# A nanobody against an Smr domain-containing protein

The starting design was a 124-residue nanobody (VHH), modelled against an Smr domain-containing protein from a Planctomycetota bacterium.

Target sequence: MDEQRDPSQAGRKIDLHGLRPEQALRRLFGALQTARVRGWTEVVVITGRGWGNDTGVAVLRGVVEAWLREEQARLVGVKSFSRQSHGGALDVCLRGRGEAERT

Starting nanobody: QVQLQESGGGLVQAGGSLRLSCTVSGRISDISLMGWFRQAAGKGREFVAAMLYGSGRTYHTDSVKGRFTISKDSAKNTMYLQMNSLKPEDTAVYYCAHDVARKYGSSERSEFNWGQGTQVTVSS

This is the structural model for those sequences.
Amino acid sequence: MDEQRDPSQAGRKIDLHGLRPEQALRRLFGALQTARVRGWTEVVVITGRGWGNDTGVAVLRGVVEAWLREEQARLVGVKSFSRQSHGGALDVCLRGRGEAERT
Amino acid sequence: QVQLQESGGGLVQAGGSLRLSCTVSGRISDISLMGWFRQAAGKGREFVAAMLYGSGRTYHTDSVKGRFTISKDSAKNTMYLQMNSLKPEDTAVYYCAHDVARKYGSSERSEFNWGQGTQVTVSS
Repeated sequence: MDEQRDPSQAGRKIDLHGLRPEQALRRLFGALQTARVRGWTEVVVITGRGWGNDTGVAVLRGVVEAWLREEQARLVGVKSFSRQSHGGALDVCLRGRGEAERT
Repeated sequence: QVQLQESGGGLVQAGGSLRLSCTVSGRISDISLMGWFRQAAGKGREFVAAMLYGSGRTYHTDSVKGRFTISKDSAKNTMYLQMNSLKPEDTAVYYCAHDVARKYGSSERSEFNWGQGTQVTVSS
């Protein structure tokens, strides 16, 4: 019984696409708390399906980015984030377990 | 069903102020977010500021934080964007929008209704 679930992308992706904005922020916060407990240092936050000109993606992305800059995000472990080139997702960096603000 | 009307745009000198208004007509019983977005010539539409109806929390993009303030008057079904210390790079068509839930079979997706837009031009 060798085949394990790929530890991959489902566990390190936070898919918010299509959610109502308030629901999306609640899911984001809960998923980041889980990521912190698991010691993950990177997650991908999906705000859309990679449509470059999709205005709905721009709305959710903007709200999520604004949230990620607030104190609550820092307290849950967010270090930084950047947009992926397609504009439908964010690469979010988290502080690792034991990796404090020493550096 | 629901219609948005923006007003208050115009030409203003750098450093000046404008207040945009967005009046909602029709009955809205299910809004999660309402906000302001802008589109400069040749660019995509970008987030400016929003208000979550459930919590009342507001969010602003970095470039307008401290200069723009979103607010509402629920008695008039009107949302405002107070824009102070305007800069030429704030020149854009400004849109108000609110979310709606659309059902597709057993699933539900957030979509947005948009106003017609109001031009803001900031001269140097």

Numbering is sequential along each chain, with no antibody scheme. All structures and effects on binding were computational judgments, and none was measured.

The nanobody lay across a helical face and an adjoining loop. Its framework residues Phe37, Phe47 and Trp114, with Phe112 of CDR3, covered the target's Thr55 to Ala66 stretch. Binder Leu33 rested on target Pro21 and Val63, and binder Tyr59 on target Leu25, Ala66, Trp67 and Glu70. Salt bridges joined binder Asp99 to target Arg20 and binder Asp62 to target Arg69.

Each round applied swaps to the best nanobody so far, called the reference.

## Round 1: Leu52Phe/Ala101Arg

The predicted verdict on Leu52Phe/Ala101Arg was reduced binding. In CDR2, Leu52 had only grazed target Pro21, Glu22 and Leu25, whereas Phe52 packed against them. In CDR3, Arg101 gave up most of alanine's contact with target Arg20, while binder Ser110 gained a hydrogen bond to the target's Leu19 backbone. These mixed changes did not clearly explain the decline, and the starting design remained the reference.

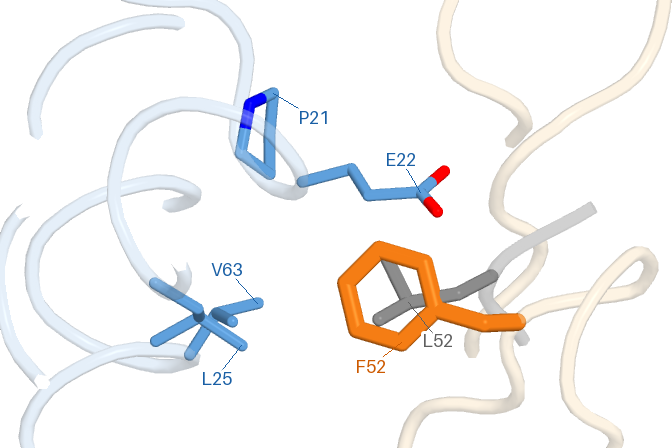
Leu52Phe beside target Pro21, Glu22, Leu25 and Val63, with the old side chain gray, the new one orange and the target blue. Throughout, dashed lines are the polar contacts of just the one model drawn; the discussion ignores those that don't recur across predictions.

## Round 2: Asp30Glu/Ser32Asn

Asp30Glu/Ser32Asn lowered the predicted affinity and was dropped. In CDR1, Asp30 had hydrogen-bonded through its backbone to target Arg20, while Ser32 lay against that arginine and bonded to the target's Glu22 backbone. Longer side chains may have disturbed this close fit, but the variant could not be placed reliably.

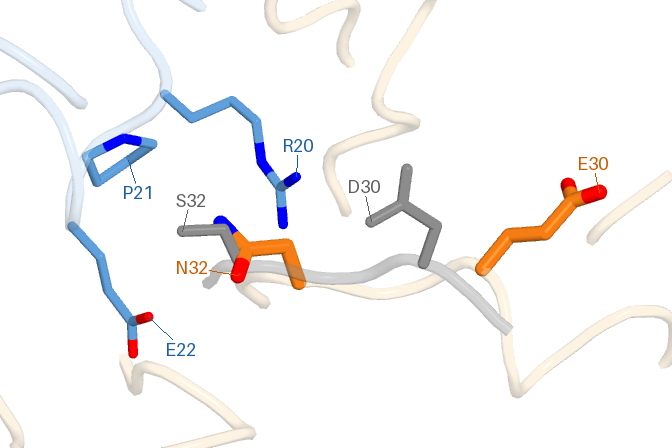
Asp30Glu and Ser32Asn near target Arg20, Pro21 and Glu22.

## Round 3: Ser32Asn/Asp99Glu/Phe112Leu

Under Ser32Asn/Asp99Glu/Phe112Leu, the modelled interface became much weaker. Besides changing Ser32, these swaps lengthened the acid paired with target Arg20 and removed the ring covering target Gly56 and Val59. Preserving charge and hydrophobicity need not preserve shape, though without a dependable pose no single swap could be blamed. None was kept.

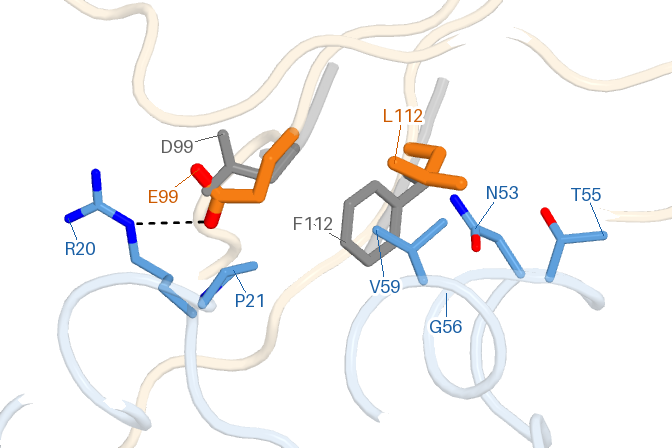
Asp99Glu and Phe112Leu with target Arg20, Pro21, Gly56 and Val59.

## Round 4: Ser32Ile/Leu33Phe/Val100Thr

Set against the reference, the Ser32Ile/Leu33Phe/Val100Thr variant was predicted to bind far less well. Isoleucine removed the hydroxyl available for bonding to target Glu22, phenylalanine enlarged the side chain facing target Pro21 and Val63, and threonine added polarity near target Arg20. No credible pose emerged to separate these effects, and the reference stood.

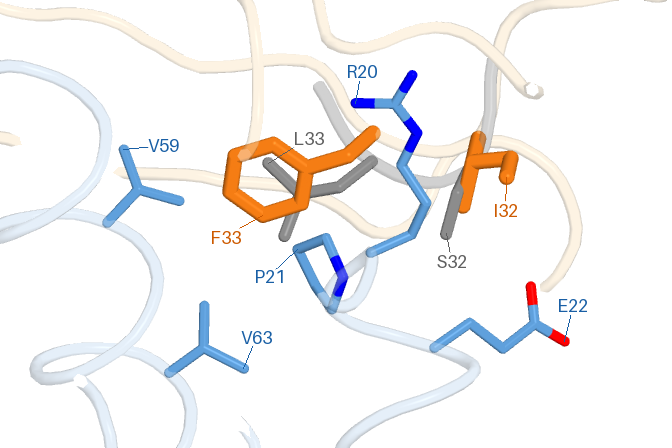
Ser32Ile and Leu33Phe near target Arg20, Pro21, Glu22 and Val63.

## Round 5: Val100Ile/Ser110Asn

In brief, Val100Ile/Ser110Asn was much worse by prediction. Val100 had scarcely reached target Arg20, but Ser110 packed against it and shared a backbone-to-backbone hydrogen bond with target Gly18. Such bonds depend on loop shape, which either larger residue might have altered. The variant's placement was uncertain, and it was discarded.

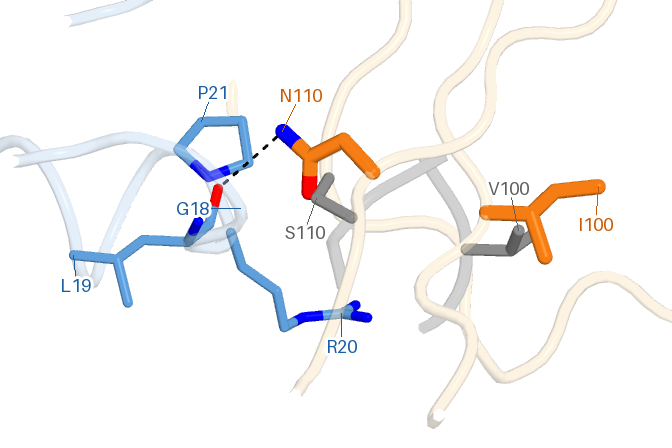
Val100Ile and Ser110Asn beside target Gly18, Leu19 and Arg20.

## Round 6: Asp30Ser/Arg57Lys/Arg109Thr

The affinity forecast for Asp30Ser/Arg57Lys/Arg109Thr was a decline from the reference. Arg57 had only brushed target Glu70, and Arg109 target His17 and Gly18. Serine at position 30 removed a negative charge near target Arg20, a possible cost, although the original bond there used the backbone. With no trustworthy pose, the cause stayed open and the swaps were dropped.

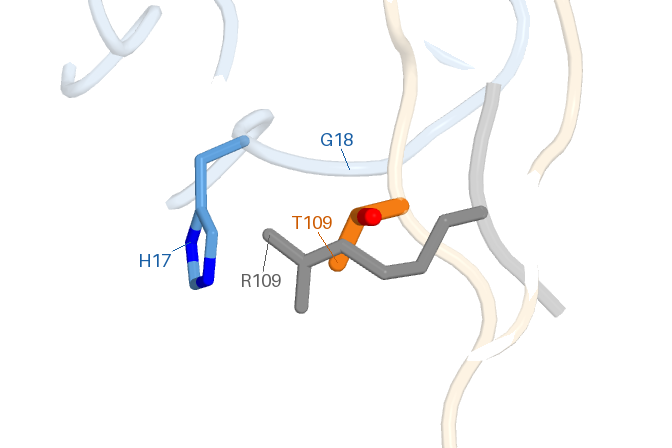
Arg109Thr next to target His17 and Gly18.

## Round 7: Leu33Phe/Gly54Lys/Ala101Arg

The computed verdict on Leu33Phe/Gly54Lys/Ala101Arg was improved binding, and it became the reference. Phe33 kept leucine's contacts with target Pro21 and Val63 and also reached target Val59. Lys54 lost glycine's backbone hydrogen bond to target Glu22, while Arg101 packed on target Arg20 despite their like charges.

Fuller coverage of the hydrophobic patch was a plausible source of the gain. However, no swap was isolated, and Phe33 had also been part of the losing combination in round 4.

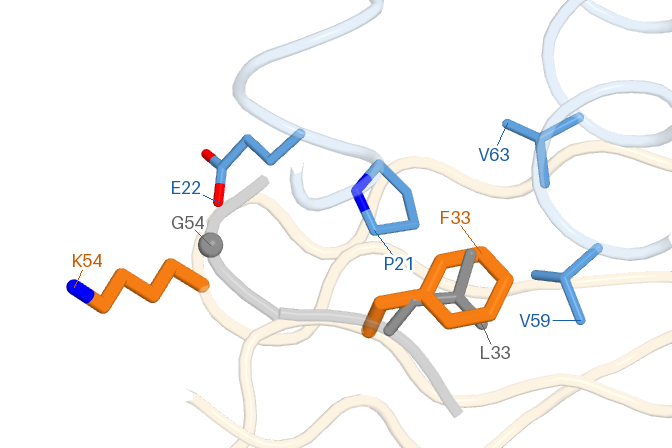
Leu33Phe and Gly54Lys with target Pro21, Glu22, Val59 and Val63.

## Round 8: Ile31Glu/Phe33Val

Ile31Glu/Phe33Val sharply lowered the expected affinity and was rejected. Ile31 had made only glancing contact with target Arg20, and an acid placed nearby did not rescue the pair. Valine was probably too short to span target Pro21, Val59 and Val63 as Phe33 had, though no reliable pose confirmed this.

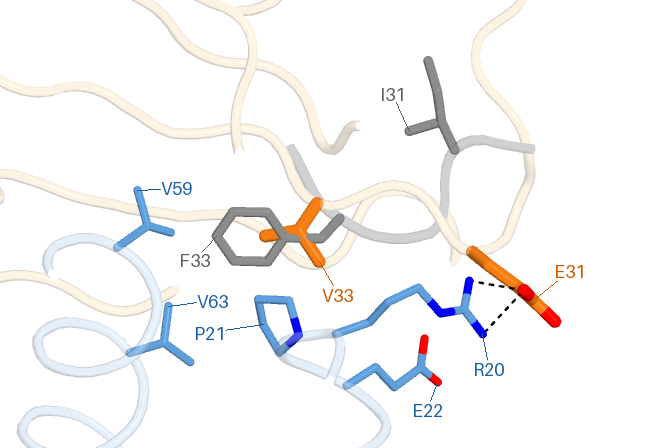
Ile31Glu and Phe33Val near target Arg20, Pro21, Val59 and Val63.

## Round 9: Phe33Leu/Val100Ala

With Phe33Leu/Val100Ala, the predicted interface grew far weaker, and no convincing placement was found. Leucine had not reached target Val59 in the starting design, so restoring it may have cost packing. Val100 had hardly touched target Arg20, but shrinking it could have affected the shape of CDR3. Neither swap was retained.

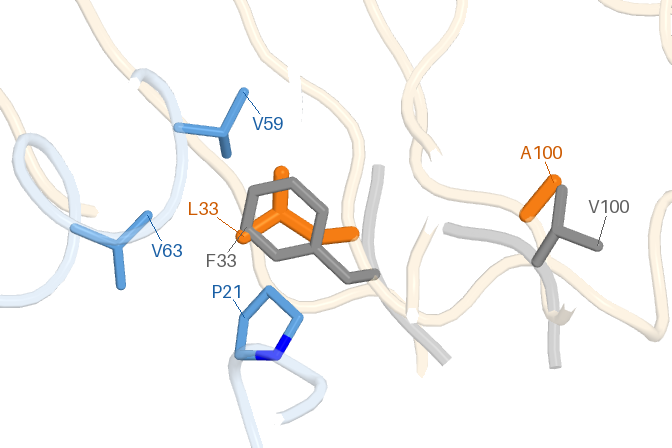
Phe33Leu and Val100Ala with target Pro21, Val59 and Val63.

## Round 10: Phe33Leu/Arg57Val

Compared with the reference, the Phe33Leu/Arg57Val variant was far inferior in modelled binding and was set aside. It adopted a different pose, with Leu33 on target Phe29 and Val76, away from the Pro21 patch. Val57 lost arginine's faint contact with target Gln72. Since leucine had supported the original pose at the start, its effect seemed to depend on the surrounding sequence.

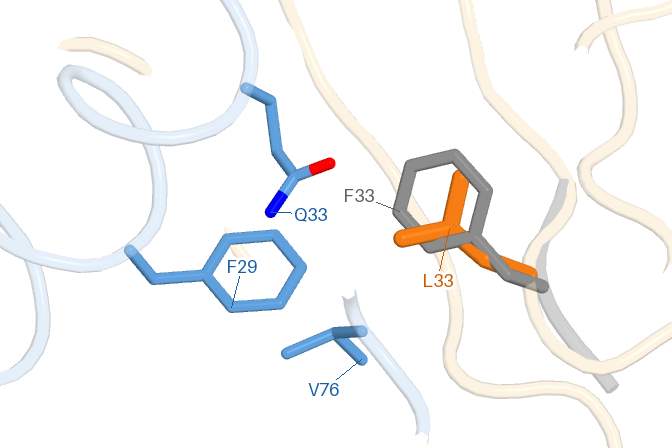
Phe33Leu near target Phe29, Gln33 and Val76, with the old binder laid onto the new pose.

## Round 11: Leu52Phe/Arg57Lys/Asp99Met

Leu52Phe/Arg57Lys/Asp99Met could be summed up as much worse in the prediction. In the reference, Leu52 packed on target Glu22 and Arg57 skimmed target Gln72. The clearest chemical loss was at position 99, where neutral methionine could not form a salt bridge with target Arg20. The variant had no dependable pose and was not kept.

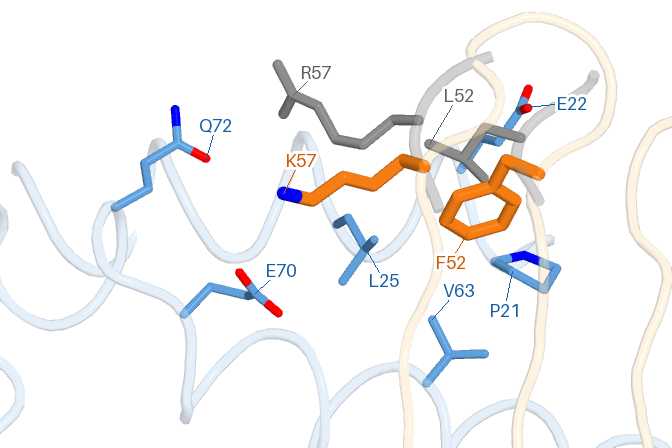
Leu52Phe and Arg57Lys with target Pro21, Glu22, Leu25, Glu70 and Gln72.

## Round 12: Ser32Asn/Tyr59Trp

The computed affinity of Ser32Asn/Tyr59Trp marked a steep decline from the reference, which stayed in place. Ser32 now only grazed target Arg20 and Glu22, whereas Tyr59 fitted against target Leu25, Trp67 and Glu70. Tryptophan may have been too bulky there, but the pose was unresolved, and Asn32 had already appeared in other losing variants.

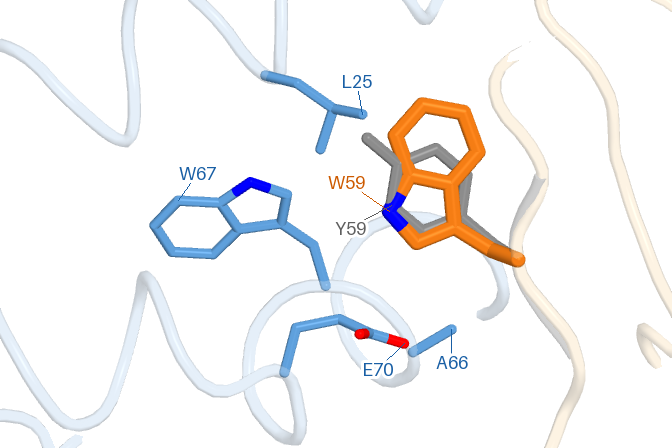
Tyr59Trp beside target Leu25, Ala66, Trp67 and Glu70, with the variant laid onto the earlier design's pose.

## Round 13: Phe33Tyr/Leu52Tyr

The predicted verdict on Phe33Tyr/Leu52Tyr was greatly reduced binding, and both swaps were dropped. Phe33 had faced target Pro21, Val59 and Val63, with Leu52 nearby on target Glu22. Burying a hydroxyl without a hydrogen-bond partner is costly, and either tyrosine might have paid that price. The model offered no firm placement to check this.

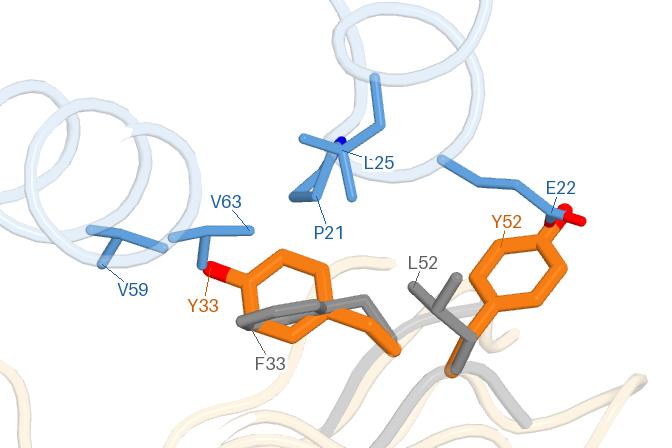
Phe33Tyr and Leu52Tyr near target Pro21, Glu22, Val59 and Val63, with the variant laid onto the earlier design's pose.

## Round 14: Leu52Phe/Arg57Lys

Leu52Phe/Arg57Lys raised the predicted affinity and became the reference. Where leucine had packed only on target Glu22, Phe52 also covered target Pro21, Leu25 and Val63. Lys57 made no consistent contact. The ring probably extended the hydrophobic surface beside Phe33, a neighbor it had lacked in round 1, although the two swaps were not separated.

This variant differed from that of round 11 only in keeping Asp99. The earlier loss could therefore be traced to Asp99Met, most likely through the missing salt bridge.

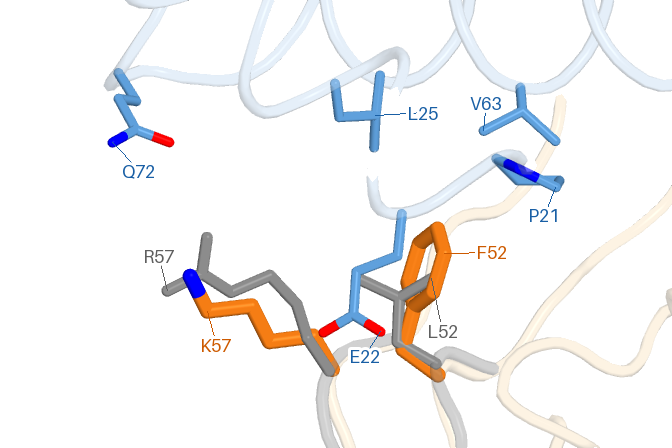
Leu52Phe and Arg57Lys with target Pro21, Glu22, Leu25, Val63 and Gln72.

## Round 15: Phe52Asn/Arg101Val/Glu108Arg

Under Phe52Asn/Arg101Val/Glu108Arg, the computed interface weakened greatly and the pose shifted. Small, polar Asn52 kept only a trace of contact with target Glu22. Val101 still packed on target Arg20, while Arg108 lost glutamate's light contact with target Gly18. Binder Phe33 also left target Val59, and binder Phe47 left target Val63. Relieving the like-charge pairing at position 101 apparently could not offset the lost packing, and the reference stood.

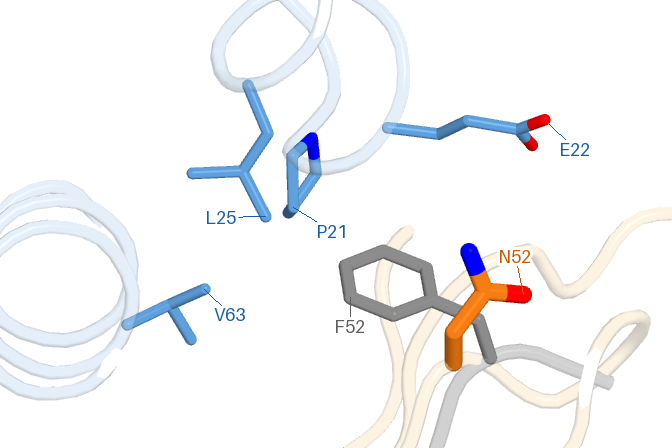
Phe52Asn beside target Pro21, Glu22, Leu25 and Val63.

## Round 16: Tyr104Asp/Glu111Thr

Set against the reference, the Tyr104Asp/Glu111Thr variant was predicted to bind better, and it took over. Neither CDR3 position touched the target consistently before or after, and binder Ser110 lost a hydrogen bond to the target's Leu19 backbone. The contacts did not explain the gain, though an indirect effect on loop shape was possible.

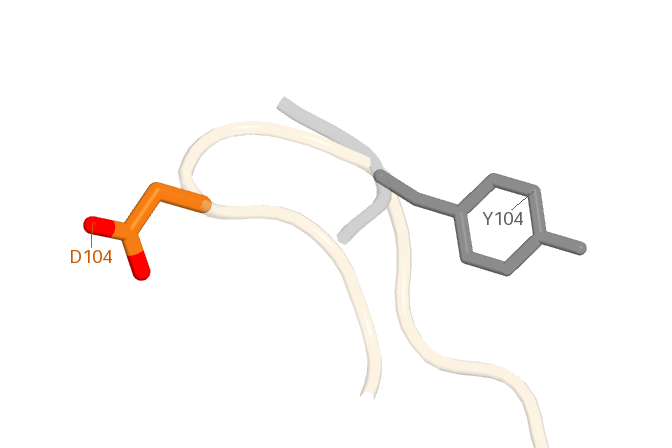
Tyr104Asp with the old binder laid onto the new pose and no target residue close enough to be drawn.

## Round 17: Arg101Leu/Arg109Phe

In short, Arg101Leu/Arg109Phe was predicted to be much worse and was discarded. The pose shifted, taking position 101 from target Arg20 to the fringe of target Arg74 and Leu75, and position 109 from near target Gly18 to near target Arg95. Binder Phe52 lost target Val63, binder Asp99 lost target Pro21, and a salt bridge that binder Lys57 now made with target Glu70 broke. Added hydrophobicity here seemed to bring no useful packing.

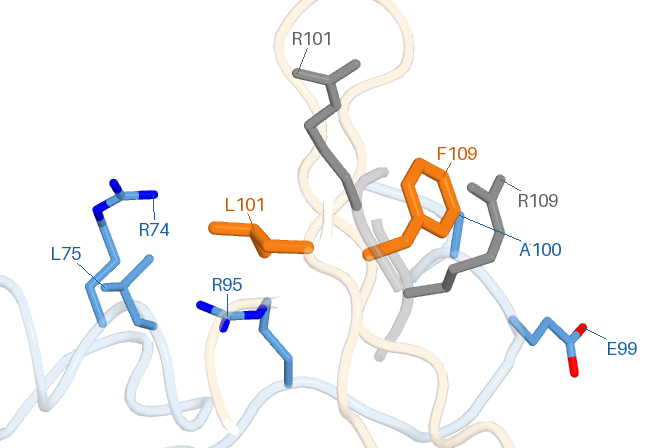
Arg101Leu and Arg109Phe near target Arg74, Leu75 and Arg95, with the old binder laid onto the new pose.

## Round 18: Phe52Leu/Asp99Arg

The affinity forecast for Phe52Leu/Asp99Arg was a large drop from the reference, with no reliable pose. Leucine removed the ring spanning target Pro21, Glu22, Leu25 and Val63, and arginine put a positive charge where aspartate had paired with target Arg20. Both changes plausibly hurt, and neither was kept.

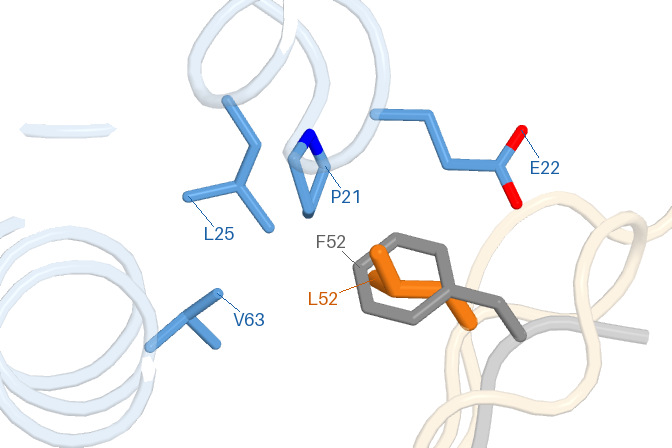
Phe52Leu against target Pro21, Glu22, Leu25 and Val63.

## The final design

The best design came from round 16 and carried Leu33Phe/Leu52Phe/Gly54Lys/Arg57Lys/Ala101Arg/Tyr104Asp/Glu111Thr. It was predicted to bind far better than the starting nanobody, with a confidently modelled interface.

Final sequence: QVQLQESGGGLVQAGGSLRLSCTVSGRISDISFMGWFRQAAGKGREFVAAMFYKSGKTYHTDSVKGRFTISKDSAKNTMYLQMNSLKPEDTAVYYCAHDVRRKDGSSERSTFNWGQGTQVTVSS

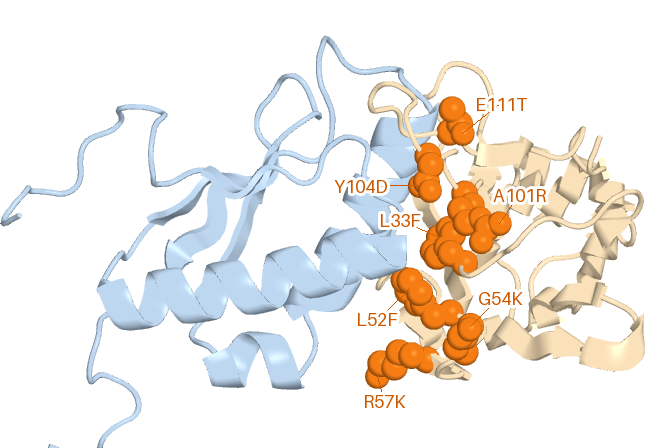
The whole final complex, with the target pale blue, the binder pale orange and the side chains that differ from the start as orange spheres.

## What the target wanted from a binder

The predictions favored broad aromatic coverage of target Pro21, Leu25, Val59 and Val63, supplied by phenylalanines at binder positions 33 and 52 together. Once each ring was established, every variant that shrank it lost ground, as did the variant with tyrosine at both positions. Binder Phe37, Phe47, Tyr59, Phe112 and Trp114 completed the packing along the helical face.

Around this core, the models favored complementary charges: binder Asp99 with target Arg20, binder Asp62 with target Arg69 and, less consistently, binder Lys57 with target Glu70. Asp99 had the firmest support, since its replacement by methionine was isolated and variants with glutamate or arginine also fared poorly. Binder Arg101 was tolerated beside target Arg20 despite its charge.

The predictions argued against removing the acid at position 99 or shrinking the central rings. More tentatively, they disfavored enlarging binder Ser32, Tyr59 or Ser110 and altering binder Asp30 or Val100. Those swaps always came with others, so the warnings applied most securely to the combinations tried.